Side-chain swaps in a minibinder against ribosomal protein bL9

The target was large ribosomal subunit protein bL9 from Thermotoga maritima.

Target sequence: MKVILLRDVPKIGKKGEIKEVSDGYARNYLIPRGFAKEYTEGLERAIKHEKEIEKRKKEREREESEKILKELKKRTHVVKVKAGEGGKIFGAVTAATVAEEISKTTGLKLDKRWFKLDKPIKELGEYSLEVSLPGGVKDTIKIRVEREE

Starting binder sequence: SRARRMFRELTDSFRAFAEENPAPETEELLNIFESFLDGFDAGRLPDYLRRFAEAADAVRLNPDLDSDADHKRFVAVFESLDRIWKEIQQ

In silico complex, binder last:
């Protein structure tokens, strides 16, 4: 009998694995105890269909993220801020600030959670930021923090 | 009955295993075997199988009973119980 494991089972396998086991063991122990479920052709088709849907969703996410990243990498993005003498910023530039300013200048819908800043930016200058987009798309972009007049 | 004889033979085999591998877990399973054999009632086998499966979890978790040979013996008990169940349904 083929079964799909609902949890890790010593000597058999790990959660989610499909294993061939003896009928009596499955019927009188694994299934009644909730350690496994019978793996039928109907269940196999349903699981394959769900995996294909999830694969297509991930592919669409990745494609959209790659388009966004391509636009983000076309240029160094300018973020204008109010600053005092010596190039120190009144306040700080955060991931939310970067996302908002780039959204305004590119027209892209950006999520602040995609932008990685270890520390808020407190001085004028050029910075490279890590971005983590949906679908596992990661890279760096360039920004320049400039004085607003 | 043939089902009762098959169950007695399984109980005797498991008793030998429990004597070779003394532990609270094997004693509990043996007590379940002997209790059901003493009052053998084919209509109660489904409740017995549930109780046995619940108690058998402790044997599976005992590291002193975790060899490949112990696993095969553990599986064989459930195969024997399945054959007895099929005998009763005839």
């Amino acid at each position: 009998m083929k079964v799909i494991l609902l949890r890790d089972v010593p000597k058999i396998g790990k959660k989610g694995e499909i294993k061939e086991v003896s009928d009596g063991y499955a019927r009188n122990y694994l299934i009644p105890r909730g350690f496994a479920k019978e793996y039928t052709e109907g269940l196999e088709r349903a699981i394959k269909h769900e995996k294909e849907i999830e694969k297509r969703k991930k592919e669409r996410e990745r494609e959209e993220s790659e388009k966004i990243l391509k636009e983000l990498k076309k240029r160094t993005h300018v973020v204008k801020v109010k600053a005092g003498e010596g190039g120190k910023i009144f306040g700080a530039v955060t991931a939310a600030t970067v996302a908002e300013e780039i959204s305004k200048t590119t027209g892209l819908k950006l999520d602040k959670r995609w932008f990685k800043l270890d520390k808020p930016i407190k001085e004028l200058g050029e910075y490279s930021l890590e971005v983590s987009l949906p679908g596992g798309v990661k890279d760096t972009i360039k920004i320049r923090v400039e004085r607003e007049e | 009955s043939r089902a009762r004889r098959m169950f007695r033979e399984l109980t005797d085999s498991f008793r030998a295993f429990a004597e070779e591998n003394p532990a609270p877990e094997t004693e509990e399973l043996l007590n379940i075997f002997e209790s059901f054999l003493d009052g053998f009632d084919a209509g109660r086998l489904p409740d017995y199988l549930r109780r046995f499966a619940e108690a058998a979890d402790a044997v599976r978790l005992n590291p002193d009973l975790d060899s490949d040979a112990d696993h095969k013996r553990f599986v064989a008990v459930f195969e024997s119980l399945d054959r007895i169940w099929k005998e009763i349904q005839q």

All structures and changes in binding described here were computed, not measured.

The first candidate made two swaps in the binder, R60V and E79D. Arg60, on helix 3, had hydrogen-bonded to target Tyr29 and touched Phe35; Glu79, on helix 4, had bonded to target Ser22 and the Gly24 backbone. The pair came out ahead in the prediction and became the incumbent, the design to beat. Val60 still touched Tyr29, Asp79 kept the hydrogen bonds, and binder Leu61 settled against target Arg7 and Phe35, perhaps using room the arginine had vacated.

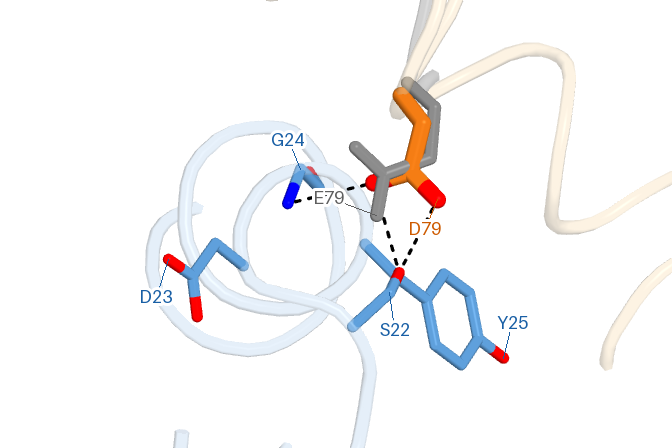
E79D beside target Ser22 and Gly24, with the old side chain gray, the new one orange and target residues blue. Each close-up shows one of several predicted models, with close polar atoms joined by dashes; some don't hold up in repeat predictions, and the text doesn't count them.

Next came V60E and V75Q, replacing valines that rested on target Tyr29 and Tyr25, respectively. This candidate fell behind in the prediction. Glu60 added a hydrogen bond to Tyr25 and Gln75 stayed against that ring, but binder Asp68 lost its salt bridge to target Lys11. Stripping water from polar groups may have cost more than the new contacts repaid.

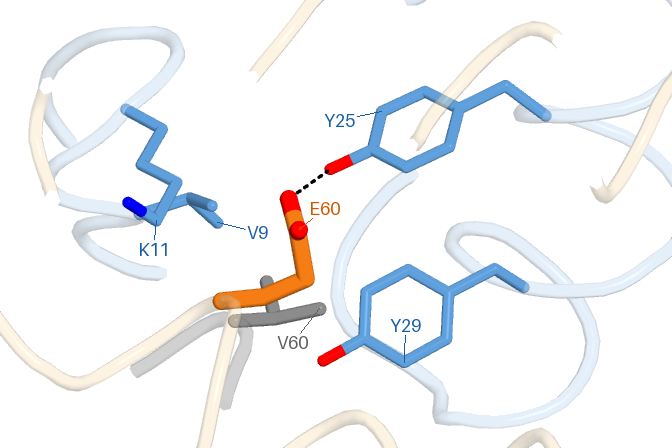
V60E with target Lys11, Tyr25 and Tyr29.

D57F was paired with H71A. Binder Asp57 had hydrogen-bonded to target Tyr29, formed a salt bridge with Arg33 and touched Phe35, while His71 lay against target Lys11. The prediction put the pair far behind, with no reliable placement on the target. Phenylalanine cannot reproduce aspartate's polar bonds, a plausible cause, though H71A may have contributed.

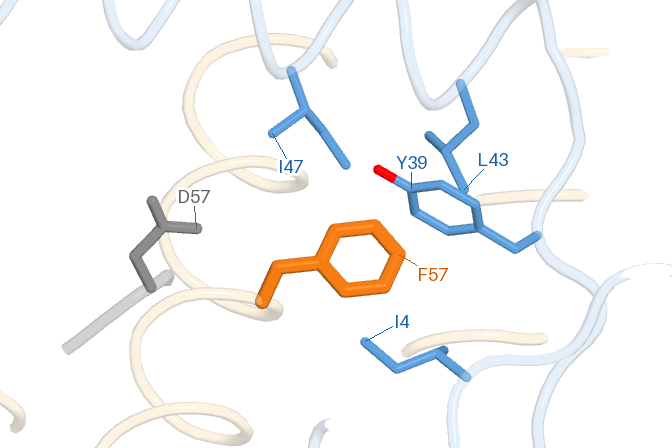
D57F, with the old binder overlaid on the new pose, near target Ile4, Tyr39, Leu43 and Ile47.

Another candidate combined V60M, D68W and D82Y. Val60 had touched target Tyr29, Asp68 had paired with target Lys11, and Asp82 had engaged target Gly24, Arg27 and Asn28. It came out far behind in the prediction, and its binding arrangement was uncertain. Large aromatics in place of small acids may have both crowded the interface and removed charge pairing.

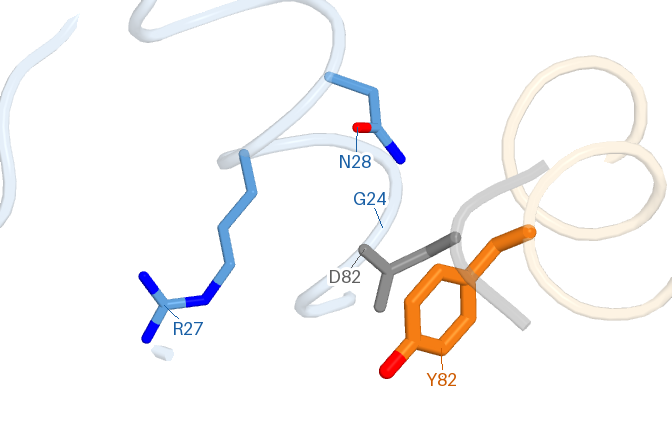
D82Y with target Gly24, Arg27 and Asn28.

D79E alone restored glutamate where Asp79 bonded to target Ser22 and the Gly24 backbone. It finished about level in the prediction, so Asp79 stayed. Glu79 reached more of the target backbone without evident benefit. Either acid seemed to serve, suggesting that R60V drove the earlier gain.

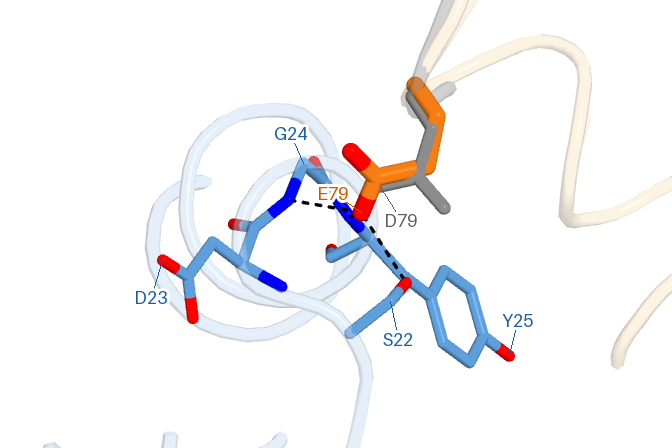
D79E with target Ser22, Asp23, Gly24 and Tyr25.

A53R, D68E and V75L changed binder residues that met target Arg33, Lys11 and Tyr25, respectively. In the prediction, this candidate probably came out behind. Arg53 spread across target Asn28, Tyr29, Pro32 and Arg33, and Leu75 remained on Tyr25, but Glu68 only grazed Lys11. Losing that salt bridge may have outweighed the added contact.

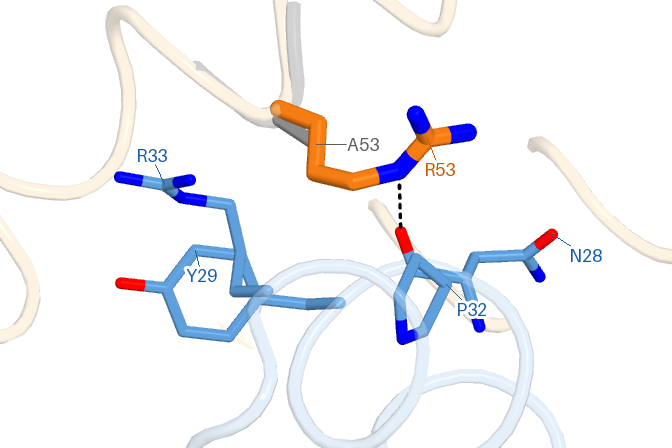
A53R with target Asn28, Tyr29, Pro32 and Arg33.

D79T and D82E altered helix 4, where Asp79 bonded to target Ser22 and Gly24, and Asp82 met target Gly24, Arg27 and Asn28. The prediction placed them behind the incumbent. Thr79 scarcely reached the target, and Glu82 kept only the Arg27 salt bridge. The lost hydrogen bonds were a likely reason.

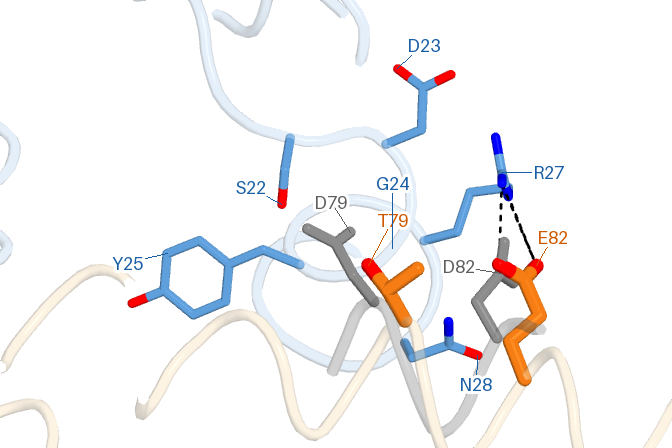
D82E and D79T with target Ser22, Gly24, Arg27 and Asn28.

A53S, F78S and D79L followed. Ala53 had touched target Arg33, Phe78 had nestled among target Tyr25, Asn28 and Tyr29, and Asp79 had bonded to target Ser22 and Gly24. This candidate landed far behind in the prediction, and no dependable complex emerged. Removing a central aromatic ring together with a hydrogen-bonding acid presumably left helix 4 little to hold on with.

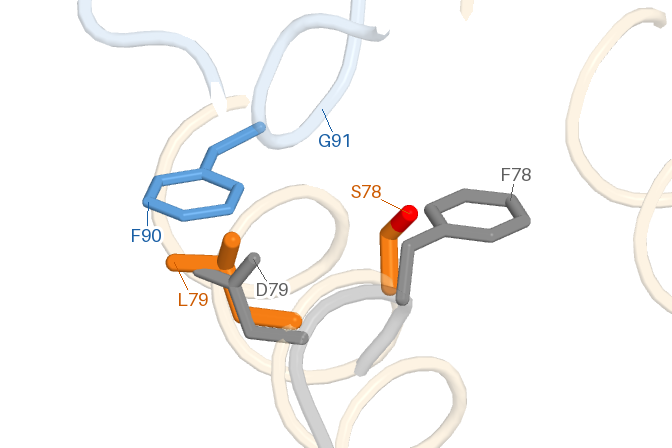
F78S and D79L, with the old binder overlaid on the new pose, near target Phe90 and Gly91.

The next swaps were L45F, A56S and W85K. Ala56 had rested on target Tyr29, whereas Leu45 and Trp85 had no consistent contact with the target. The trio came out far ahead in the prediction and was carried forward. Lys85 hydrogen-bonded to target Asn28, Ser56 stayed on Tyr29, and Phe45 remained off the interface, while binder Asp82 lost its salt bridge to target Arg27. The new bond may have helped, as might altered packing within the binder, but no swap was tested alone.

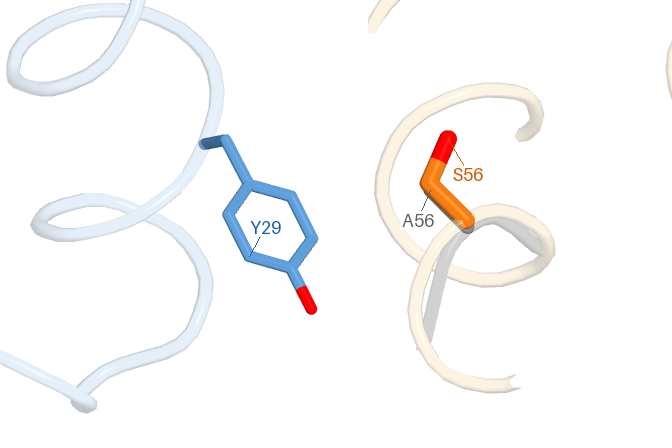
A56S with target Tyr29.

D38A changed a helix 2 residue without a lasting target partner, and H71S changed one lying against target Lys11. Together they came out behind in the prediction. Ser71 still touched Lys11, but binder Asp68 lost its salt bridge there and binder Pro63 left target Pro10. Histidine's bulk may have helped to position this target loop.

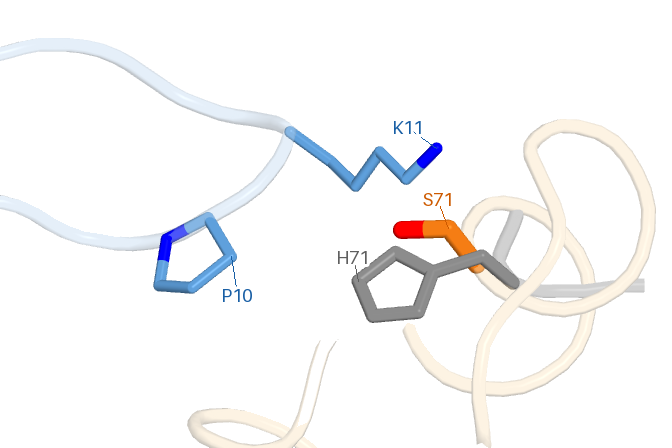
H71S with target Pro10 and Lys11.

E54D, D57G and D68Y were tried together. Glu54 had leaned on target Arg33, Asp57 had engaged target Tyr29, Arg33 and Phe35, and Asp68 had paired with target Lys11. The prediction left this candidate far behind, without a trustworthy docking arrangement. Removing the acids at 57 and 68 probably cost the charge pairing on both helices.

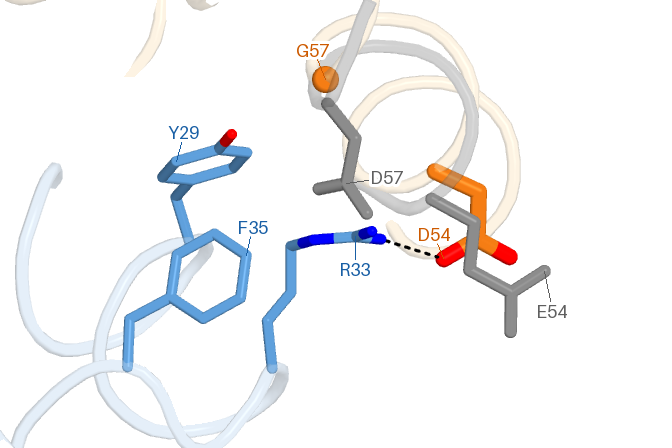
D57G and E54D with target Tyr29, Arg33 and Phe35.

The single swap D66L replaced a loop aspartate that held target Lys11 through a salt bridge and a backbone hydrogen bond. It came out ahead in the prediction and joined the incumbent. Leu66 hardly brushed Lys11, so the contacts did not explain the gain.

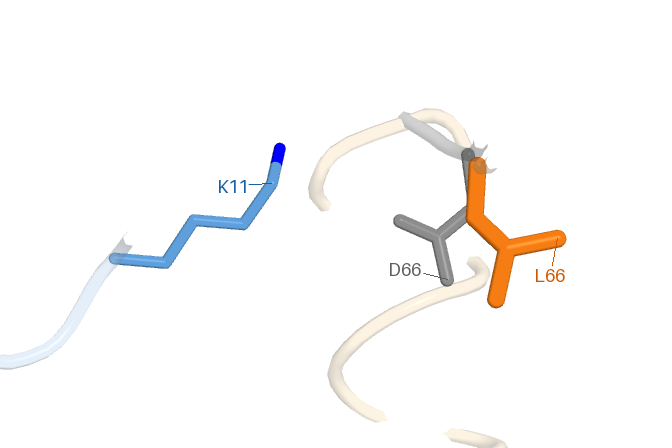
D66L with target Lys11.

A23S, L61N and H71D came next. Binder Ala23 had no regular target contact, Leu61 lay against target Arg7 and Phe35, and His71 touched target Lys11. The candidate slipped slightly behind in the prediction. Asn61 hydrogen-bonded to Arg7 and Asp71 still touched Lys11, but Phe35 lost contact with binder positions 57 and 61. Either interface swap could have carried the small cost.

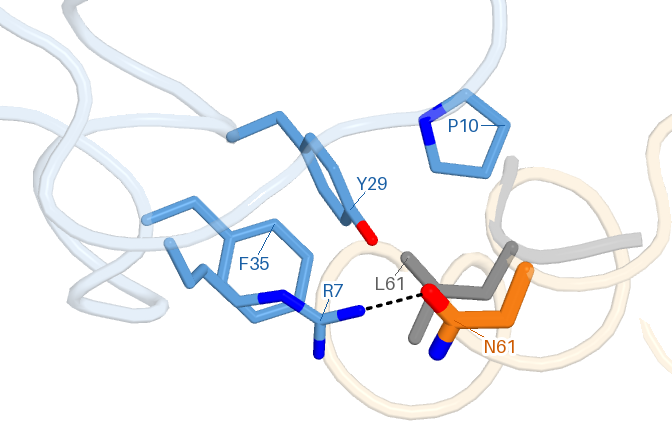
L61N with target Arg7, Pro10, Tyr29 and Phe35.

V60E returned alongside H71L, at positions touching target Tyr29 and Lys11, respectively. The prediction ranked the pair behind the incumbent. Leu71 kept its contact, while Glu60 again bonded to target Tyr25 and binder Leu61 again lost target Arg7. The repetition suggested that glutamate suited this aromatic patch poorly, although V60E was never isolated.

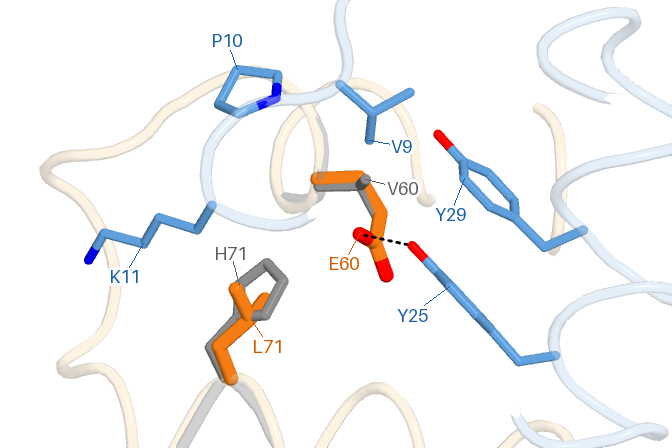
V60E and H71L with target Lys11, Tyr25 and Tyr29.

L61N was then paired with A16V, changing the leucine on target Arg7 and Phe35 and a helix 1 alanine outside the interface. The predicted result was roughly a tie, and the incumbent stayed. Asn61 only skimmed target Pro10 and Phe35, while binder Glu54 gained a salt bridge to target Arg33. Leucine thus seemed dispensable, hinting that the earlier slight loss involved H71D or A23S.

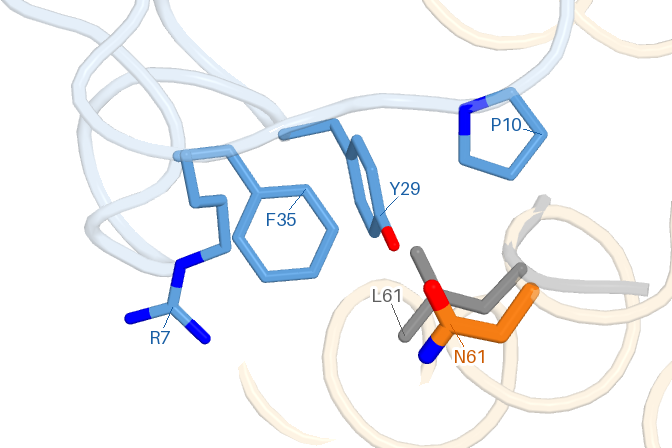
L61N beside target Arg7, Pro10, Tyr29 and Phe35.

V75T put a hydroxyl where binder Val75 rested on target Tyr25. It came out about even in the prediction and was not adopted. Thr75 preserved the contact, probably because threonine shares valine's branched shape.

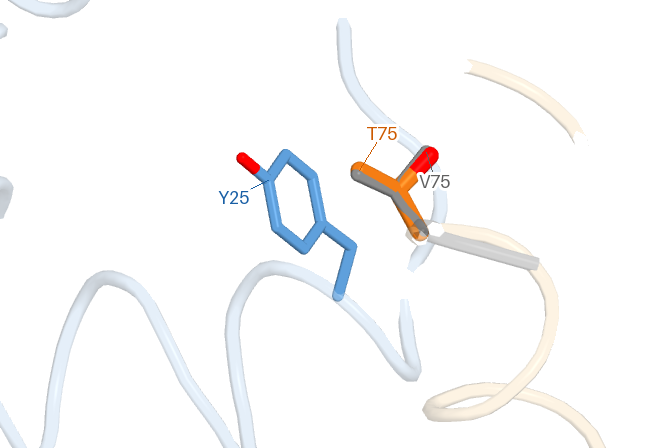
V75T with target Tyr25.

The best design overall carried L45F, A56S, R60V, D66L, E79D and W85K. It came out far ahead of the start in the prediction, with a confidently modelled interface.

Final binder sequence: SRARRMFRELTDSFRAFAEENPAPETEELLNIFESFLDGFDAGRFPDYLRRFAEASDAVVLNPDLLSDADHKRFVAVFDSLDRIKKEIQQ

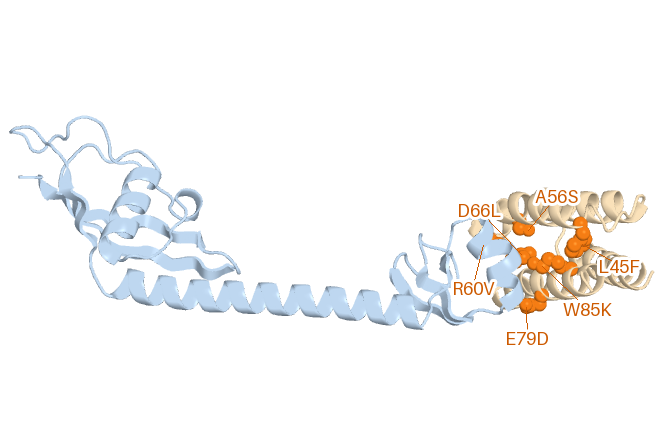
The whole final complex, with the target pale blue, the binder pale orange and side chains that differ from the start as orange spheres.

Against this target, the predictions favored a binder whose helices 3 and 4 covered target Tyr25 and Tyr29 with an aromatic at 78 and compact side chains at 56, 60 and 75. Around that patch, they favored Asp57 facing target Tyr29 and Arg33, Asp68 and His71 facing target Lys11, either acid at 79 facing target Ser22 and Gly24, and Asp82 and Lys85 facing target Asn28. Leucine was preferred to aspartate at loop position 66, while 61 tolerated asparagine and 75 threonine.

The predictions argued against arginine or glutamate at binder position 60, shrinking Phe78, and replacing His71 or the aspartates at 57, 68 and 82. Most of these cautions came from combined swaps, so they remained inferences about individual positions. Extra contacts alone did not ensure better predicted binding; a snug fit over the tyrosines, bordered by well-placed acids, appeared to matter more.